# Reading a minibinder interface on a bacterial calpastatin

The target, a bacterial protein annotated as calpastatin: MSEDPFDLGRFVEAQDHVYPTVLTELRAGAKRSHWIWFVFPQMRGLGHSAPAHRFGISSLAEADAYLQHPVLGSRLRECAGLLLAVDGRTATEIFGHPDDLKVRSSMTLFARVDRDPVFRAVLDKFYDGCEDPATLELFG

The starting minibinder, 67 residues long: RREFREFRRERDEFAERPPPEQREEFEEMMEDFDQFEREVPNSPDEPLDELIFRLFQDQLREFERRQ

Backbone model:
Amino acid sequence: MSEDPFDLGRFVEAQDHVYPTVLTELRAGAKRSHWIWFVFPQMRGLGHSAPAHRFGISSLAEADAYLQHPVLGSRLRECAGLLLAVDGRTATEIFGHPDDLKVRSSMTLFARVDRDPVFRAVLDKFYDGCEDPATLELFG
Amino acid sequence: RREFREFRRERDEFAERPPPEQREEFEEMMEDFDQFEREVPNSPDEPLDELIFRLFQDQLREFERRQ
Repeated sequence: MSEDPFDLGRFVEAQDHVYPTVLTELRAGAKRSHWIWFVFPQMRGLGHSAPAHRFGISSLAEADAYLQHPVLGSRLRECAGLLLAVDGRTATEIFGHPDDLKVRSSMTLFARVDRDPVFRAVLDKFYDGCEDPATLELFG
Repeated sequence: RREFREFRRERDEFAERPPPEQREEFEEMMEDFDQFEREVPNSPDEPLDELIFRLFQDQLREFERRQ
């Protein structure tokens, strides 16, 4: 591994412990264990808890690197796709509060970084197409 | 779990008199921890759950130190 300037390894290490559980819970439409910060990451500065800071995305360059990462990008698209398949439940029912707000922030970030329609489709389905204004302000 | 009860007790003692400039940050930590605690299983702790709990503990100690 020659370089990891953003320390994306922190996400891989956290996810590797729980990723099968994440998939099971997303398929069921009900988050029951704790993984939101490193599976649906948001811009650093939006959450003030220590875990939100540790797993916060520092810049648009880091978000792009995250999506280009062969493991992390693939997993984020897979998770967003599974979320899109959930019918009959709101984001709050699936994720609980405040994790539902973290998913909105995460999908806002990645929808602006990449052309893959999956991220905007999550916003359309679960958030009435409404982006997170706090995330957009951090783009500066 | 005994560690979670001890954390809540310390958190609640700090919450009685948070400095105004720290209130928003403290309240966000409380919301995140409340959800985390609801989602931690009753089975043995995983290493990741312990890491996350330590992050909350360190943050609370930092709030107390700023006092």

The binder's second and third helices face the site. There the target offers helical residues, including W37, F38, P51, R54, D99 and K102, and loops carrying K31 to H34, H48, S49 and G96 to P98. Every structure and outcome here is computed, and none has been measured.

Each trial mutates the reference, the best design so far. Mutated residues belong to the binder, and the partners they touch belong to the target.

## Trial 1: M29F, D32E, F56M

In helix 2, M29 grazes target S49, while D32 hydrogen-bonds to W37 and S49 and forms a salt bridge with K102. In helix 3, F56 rests on W37 and P51. What do the three mutations do together?

Prediction: They are expected to hurt, and the binder has no reliable placement. Two partners of target W37 change at once, but no single mutation can be blamed.

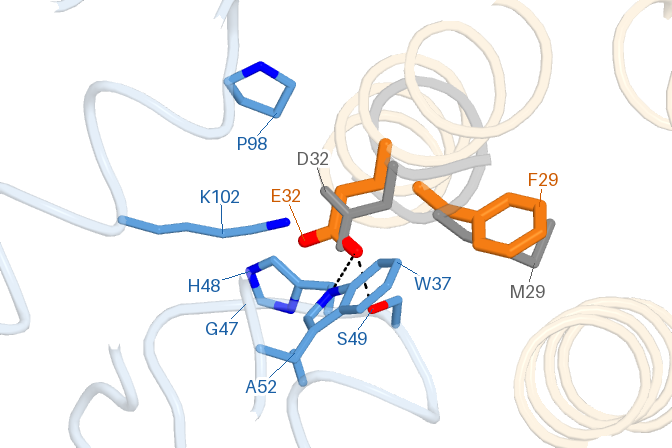
D32E and M29F near target W37, S49 and K102, with old side chains gray, new ones orange and target residues blue. In every panel, a dashed line is a polar contact in that particular model; the discussion ignores those that don't recur across predictions.

## Trial 2: L55K

L55, in helix 3, lies against target P51 and R54. How does lysine fare there?

Prediction: This is expected to hurt badly, leaving the docking uncertain. Lysine probably loses leucine's compact nonpolar fit, and it brings a positive charge near R54.

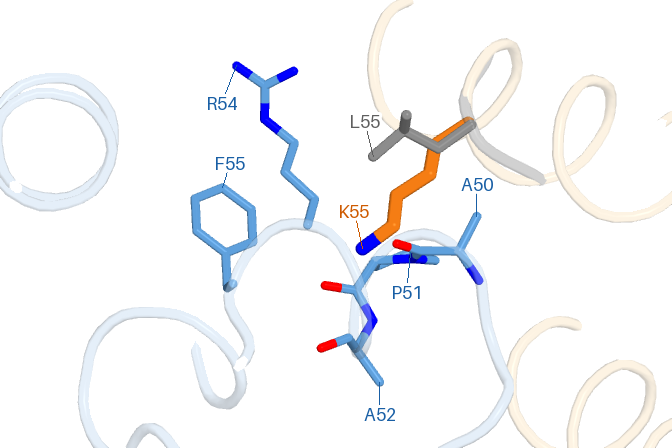
L55K laid onto the reference pose, beside target P51 and R54.

## Trial 3: L48V, L51P, Q59M

All three sit in helix 3. L48 contacts target A14 and F38, L51 brushes R54, and Q59 hydrogen-bonds to the backbone of H48 and A50. What follows from changing them?

Prediction: The set is expected to hurt greatly, and no dependable complex emerges. Valine is shorter, proline disrupts helices and methionine cannot replace an amide's hydrogen bonds; any of these could contribute.

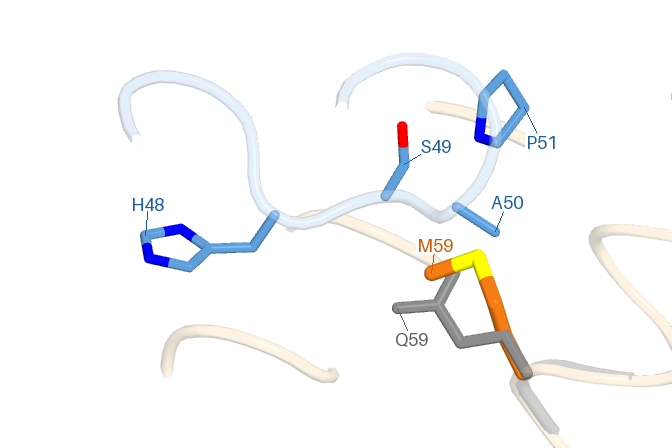
Q59M laid onto the reference pose, by target H48, S49 and A50.

## Trial 4: E28D

E28, in helix 2, touches target H48 and hydrogen-bonds to both its side chain and its backbone. Does one carbon less matter?

Prediction: The mutation is expected to help, and it joins the reference. D28 keeps the side-chain bond but loses the backbone one, while binder E31 gains contact with target P98. The shorter acid may let the helix settle closer.

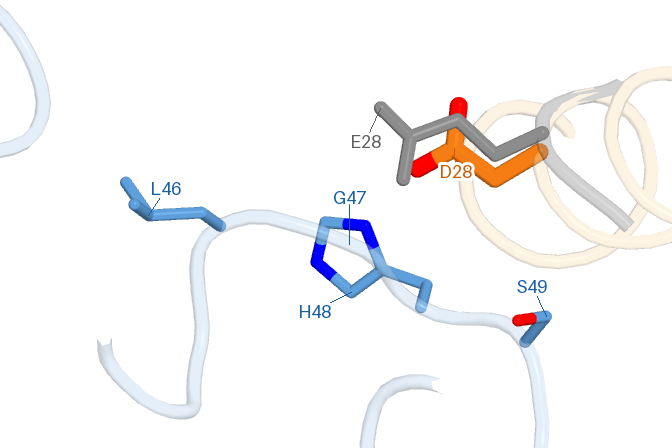
E28D beside target H48 and S49.

## Trial 5: E39Q

E39, in helix 2, forms a salt bridge with target K31 and lies along R32, S33 and H34, but is also close to the acidic D99. What does a neutral amide do?

Prediction: It is expected to hurt. Q39 hydrogen-bonds to K31 and still touches R32 and S33, but leaves H34. The salt bridge seems to be worth more than relief from D99's repulsion.

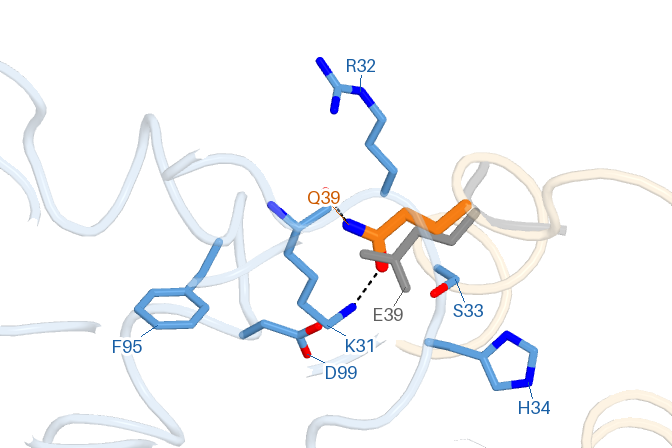
E39Q among target K31, R32, S33 and D99.

## Trial 6: L55F

In the current reference, L55 touches target A50, P51 and R54. How does an aromatic ring suit that spot?

Prediction: Phenylalanine is expected to hurt severely, with no trustworthy binding position. Since both a charged chain and a nonpolar ring fare poorly, leucine's size and shape probably matter.

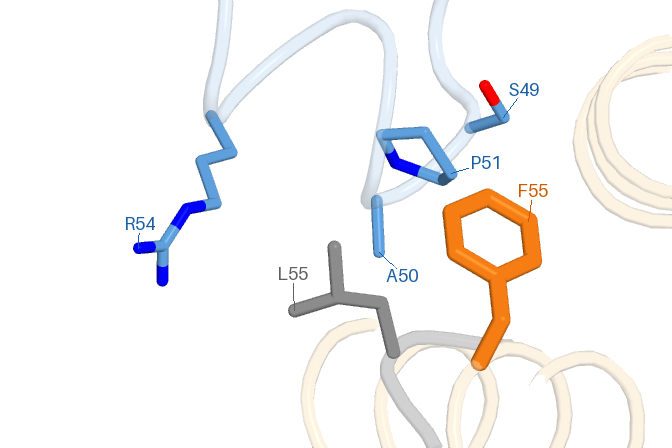
L55F laid onto the reference pose, near target A50, P51 and R54.

## Trial 7: Q59P

Q59 bonds to the backbone of target H48 and A50 and rests against S49 and A50. What happens with proline?

Prediction: The change is expected to hurt greatly, and the binder cannot be placed with confidence. Like the earlier methionine, proline lacks the amide for those bonds, and it may also bend helix 3.

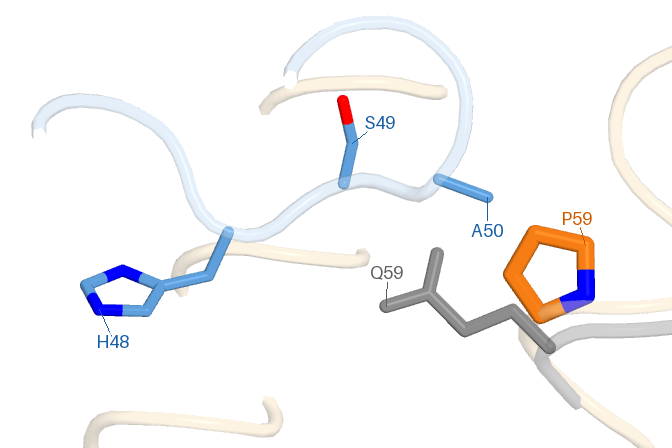
Q59P laid onto the reference pose, facing target H48, S49 and A50.

## Trial 8: E31W

E31, in helix 2, touches only target P98. What does a large aromatic side chain change?

Prediction: Little difference is expected, so the reference stays. W31 meets H97 instead of P98, apparently an even trade.

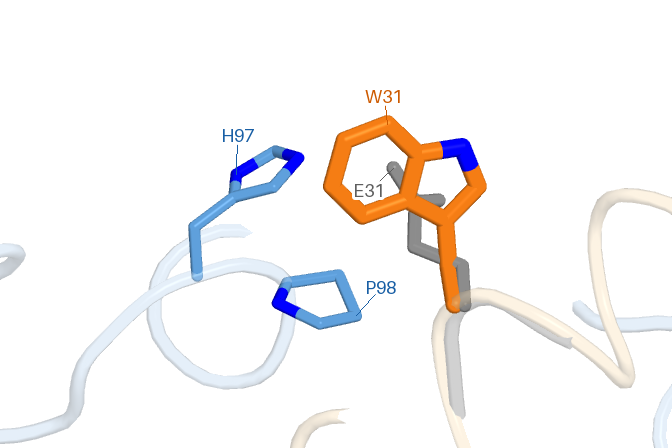
E31W next to target H97 and P98.

## Trial 9: F36M

F36, in helix 2, nestles against target H34 and W37. How does methionine compare?

Prediction: It is expected to hurt badly, and no convincing arrangement is found. A flexible chain probably cannot replace the broad, rigid face that phenylalanine presents to two aromatic rings.

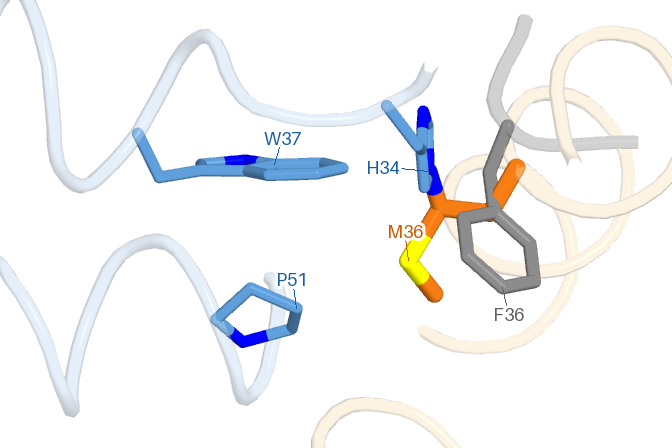
F36M by target H34, W37 and P51.

## Trial 10: L48T, L55Y, F56Y

Along helix 3, L48 touches target A14, V18 and F38, L55 touches A50, P51 and R54, and F56 touches W37 and P51. What if each gives way to a hydroxyl-bearing residue?

Prediction: Together they are expected to hurt severely, leaving the complex unresolved. Burying unpaired hydroxyls may be costly. Given L55F, the ring at 55 could be enough, so the other two cannot be judged separately.

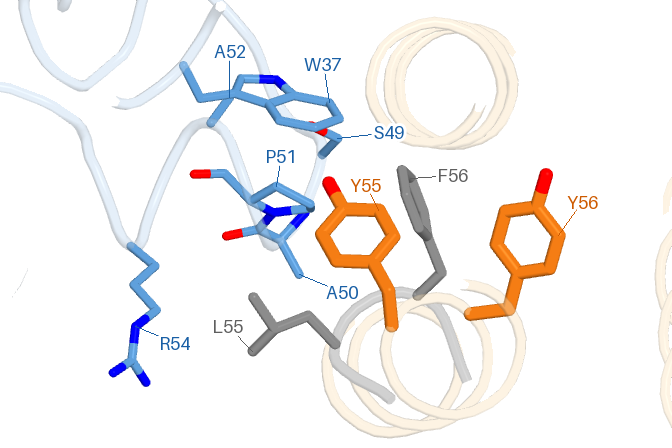
L55Y and F56Y laid onto the reference pose, near target W37, P51 and R54.

## Trial 11: E39L

E39 pairs with target K31 and runs along R32 to H34. How does a nonpolar side chain do here?

Prediction: Leucine is expected to hurt. It retains contact with R32 and S33 but loses K31 and H34, again suggesting that the acid is valuable.

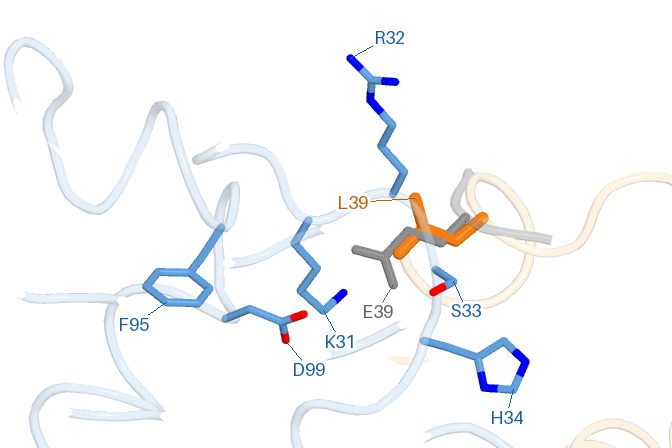
E39L near target K31, R32, S33 and H34.

## Trial 12: E39H

What about a polar ring in place of E39, facing the same target loop from K31 to H34?

Prediction: Histidine is expected to hurt too. It keeps R32, S33 and H34, yet forms no salt bridge. That bridge is the loss common to all three substitutions, and so the likeliest cause.

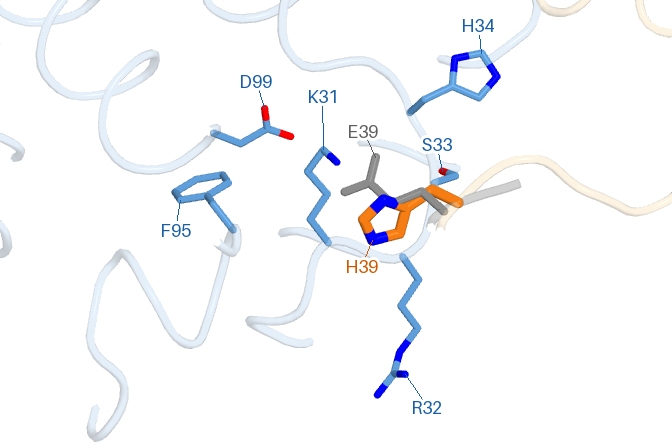
E39H against target K31, R32, S33 and H34.

## Trial 13: E31L

E31 still leans on target P98. What does leucine make of this position?

Prediction: Leucine is expected to help and is carried forward. L31 touches both H97 and P98, where glutamate and tryptophan each reach only one. A medium-sized nonpolar group may fit these two rings better.

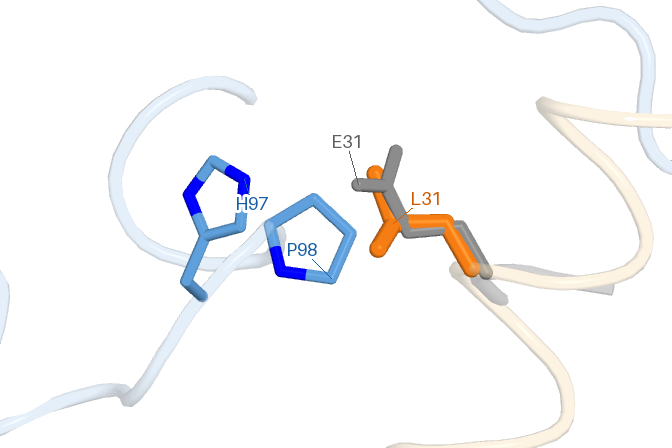
E31L alongside target H97 and P98.

## Trial 14: D34N, Q35R, E46P

In helix 2, D34 has no lasting partner, while Q35 hydrogen-bonds to target D99 and the F95 backbone and touches P98. E46, at the start of helix 3, hydrogen-bonds to H17. What is the net effect?

Prediction: The trio is expected to help, and all three enter the reference. R35 keeps the F95 bond and lies on G96 and P98, though near the positive K31. N34 and P46 make no persistent contact. Binder N42 gains a bond to the backbone of target R32, while binder L31 and R38 lose their hold on the H97 loop.

These mixed changes do not clearly explain the gain. Proline may stabilize the first turn of helix 3, but no mutation is isolated.

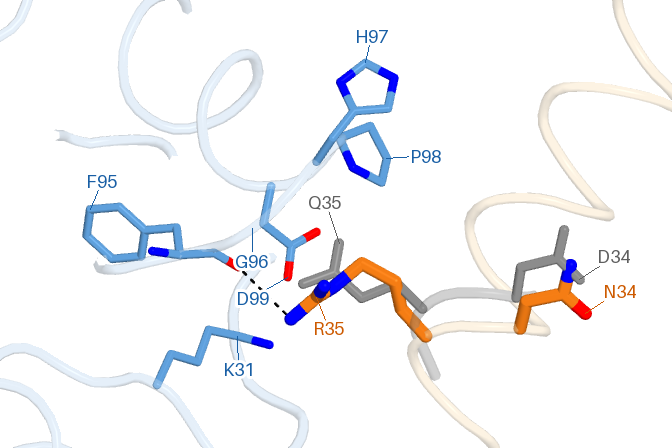
Q35R and D34N near target K31, F95, G96 and P98.

## Trial 15: R35Q, E39Q, N42Y

In helix 2, R35 bonds to the backbone of target F95, E39 pairs with K31, and N42 bonds to the backbone of R32. How does the design respond when all three change?

Prediction: The combination is expected to hurt greatly. None of the new residues keeps a regular partner, and binder L48 loses target V18. This end of the helix seems to come loose; E39Q, unfavorable alone, probably contributes.

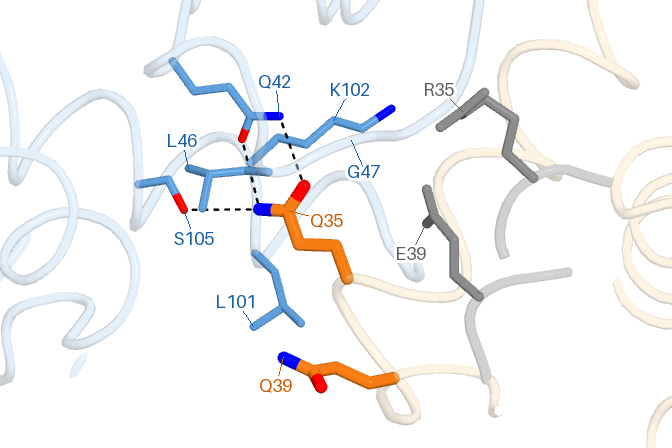
R35Q and E39Q, with the old binder laid onto the new pose and target Q42, L46 and K102 drawn.

## Trial 16: D32E, R35Q, V40A

D32 links target W37, S49 and K102, R35 lies along F95, G96 and P98, and V40, also in helix 2, skims H34. Where do these mutations lead?

Prediction: They are expected to hurt. E32 keeps its polar bonds but no longer lies snugly against W37, and A40 loses touch. Q35 regains D99 and binder L31 regains H97 and P98, while binder L48 loses V18 and H34. Weaker nonpolar packing may outweigh the gains.

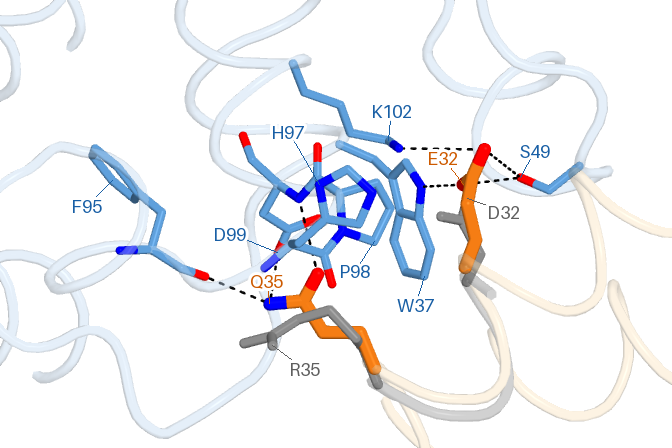
D32E and R35Q among target W37, S49, D99 and K102.

## Trial 17: R35M, E39N, L48K

R35 bonds to target F95, E39 pairs with K31, and L48 sits among A14, V18, H34 and F38. What comes of mutations across both helices?

Prediction: This set is expected to hurt severely, and the model offers no credible docking. It removes the acid at 39 and puts a charge into a largely nonpolar patch. Both are plausible causes, and R35M cannot be assessed separately.

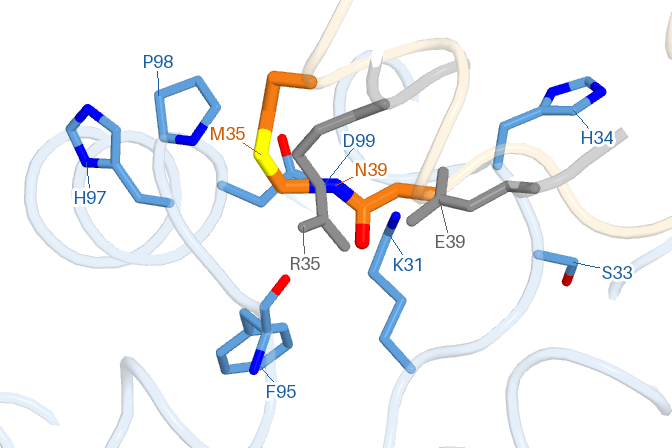
R35M and E39N laid onto the reference pose, near target K31, H34 and F95.

## Trial 18: D28E, M29F, R35Q

D28 now simply rests on target H48, M29 grazes S49, and R35 contacts F95, G96 and P98. What do two reversions and a new phenylalanine bring?

Prediction: Together they are expected to hurt. E28 hydrogen-bonds to H48, Q35 bonds to D99, and F29 hardly reaches S49. Binder L31 gains P98, and target H34 trades contact with binder L48 for D49. The contacts do not explain the decline, although undoing E28D may contribute.

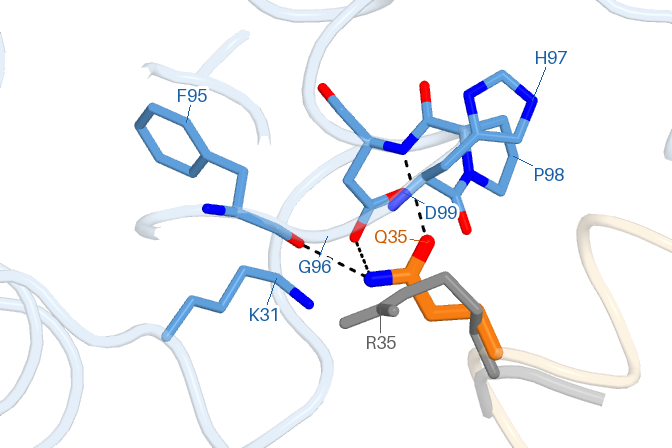
R35Q beside target F95, P98 and D99.

## The best design

The best design comes from trial 14 and carries E28D, E31L, D34N, Q35R and E46P. It is predicted to bind far better than the start, with a confidently modelled interface.

Its sequence: RREFREFRRERDEFAERPPPEQREEFEDMMLDFNRFEREVPNSPDPPLDELIFRLFQDQLREFERRQ

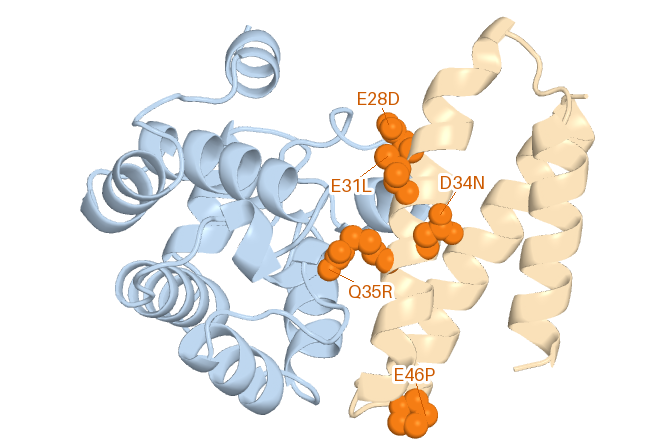
The final complex, with the target pale blue, the binder pale orange and side chains that differ from the start as orange spheres.

## What this target wants

The predictions favor a closely fitted nonpolar core. Binder F36 meets target H34 and W37, and L55 covers P51 and R54; single substitutions at either are very costly. Binder L48 by target F38, and I52 and F56 on W37, complete this surface, though none is tested alone.

Around it, the predictions favor specific polar partners: binder E39 for target K31, Q59 for the H48 and A50 backbone, and aspartate over glutamate at 28, beside H48. Binder D32 links W37, S49 and K102 throughout the successive references. Leucine is favored at 31, although its contacts fade in the final model, while N34, R35 and P46 are supported only as a group.

The predictions argue against lysine or aromatic rings at 55, methionine at 36, proline at 59 and losing the acid at 39. They also caution against chasing hydrogen bonds, since a design can gain them and still fare worse.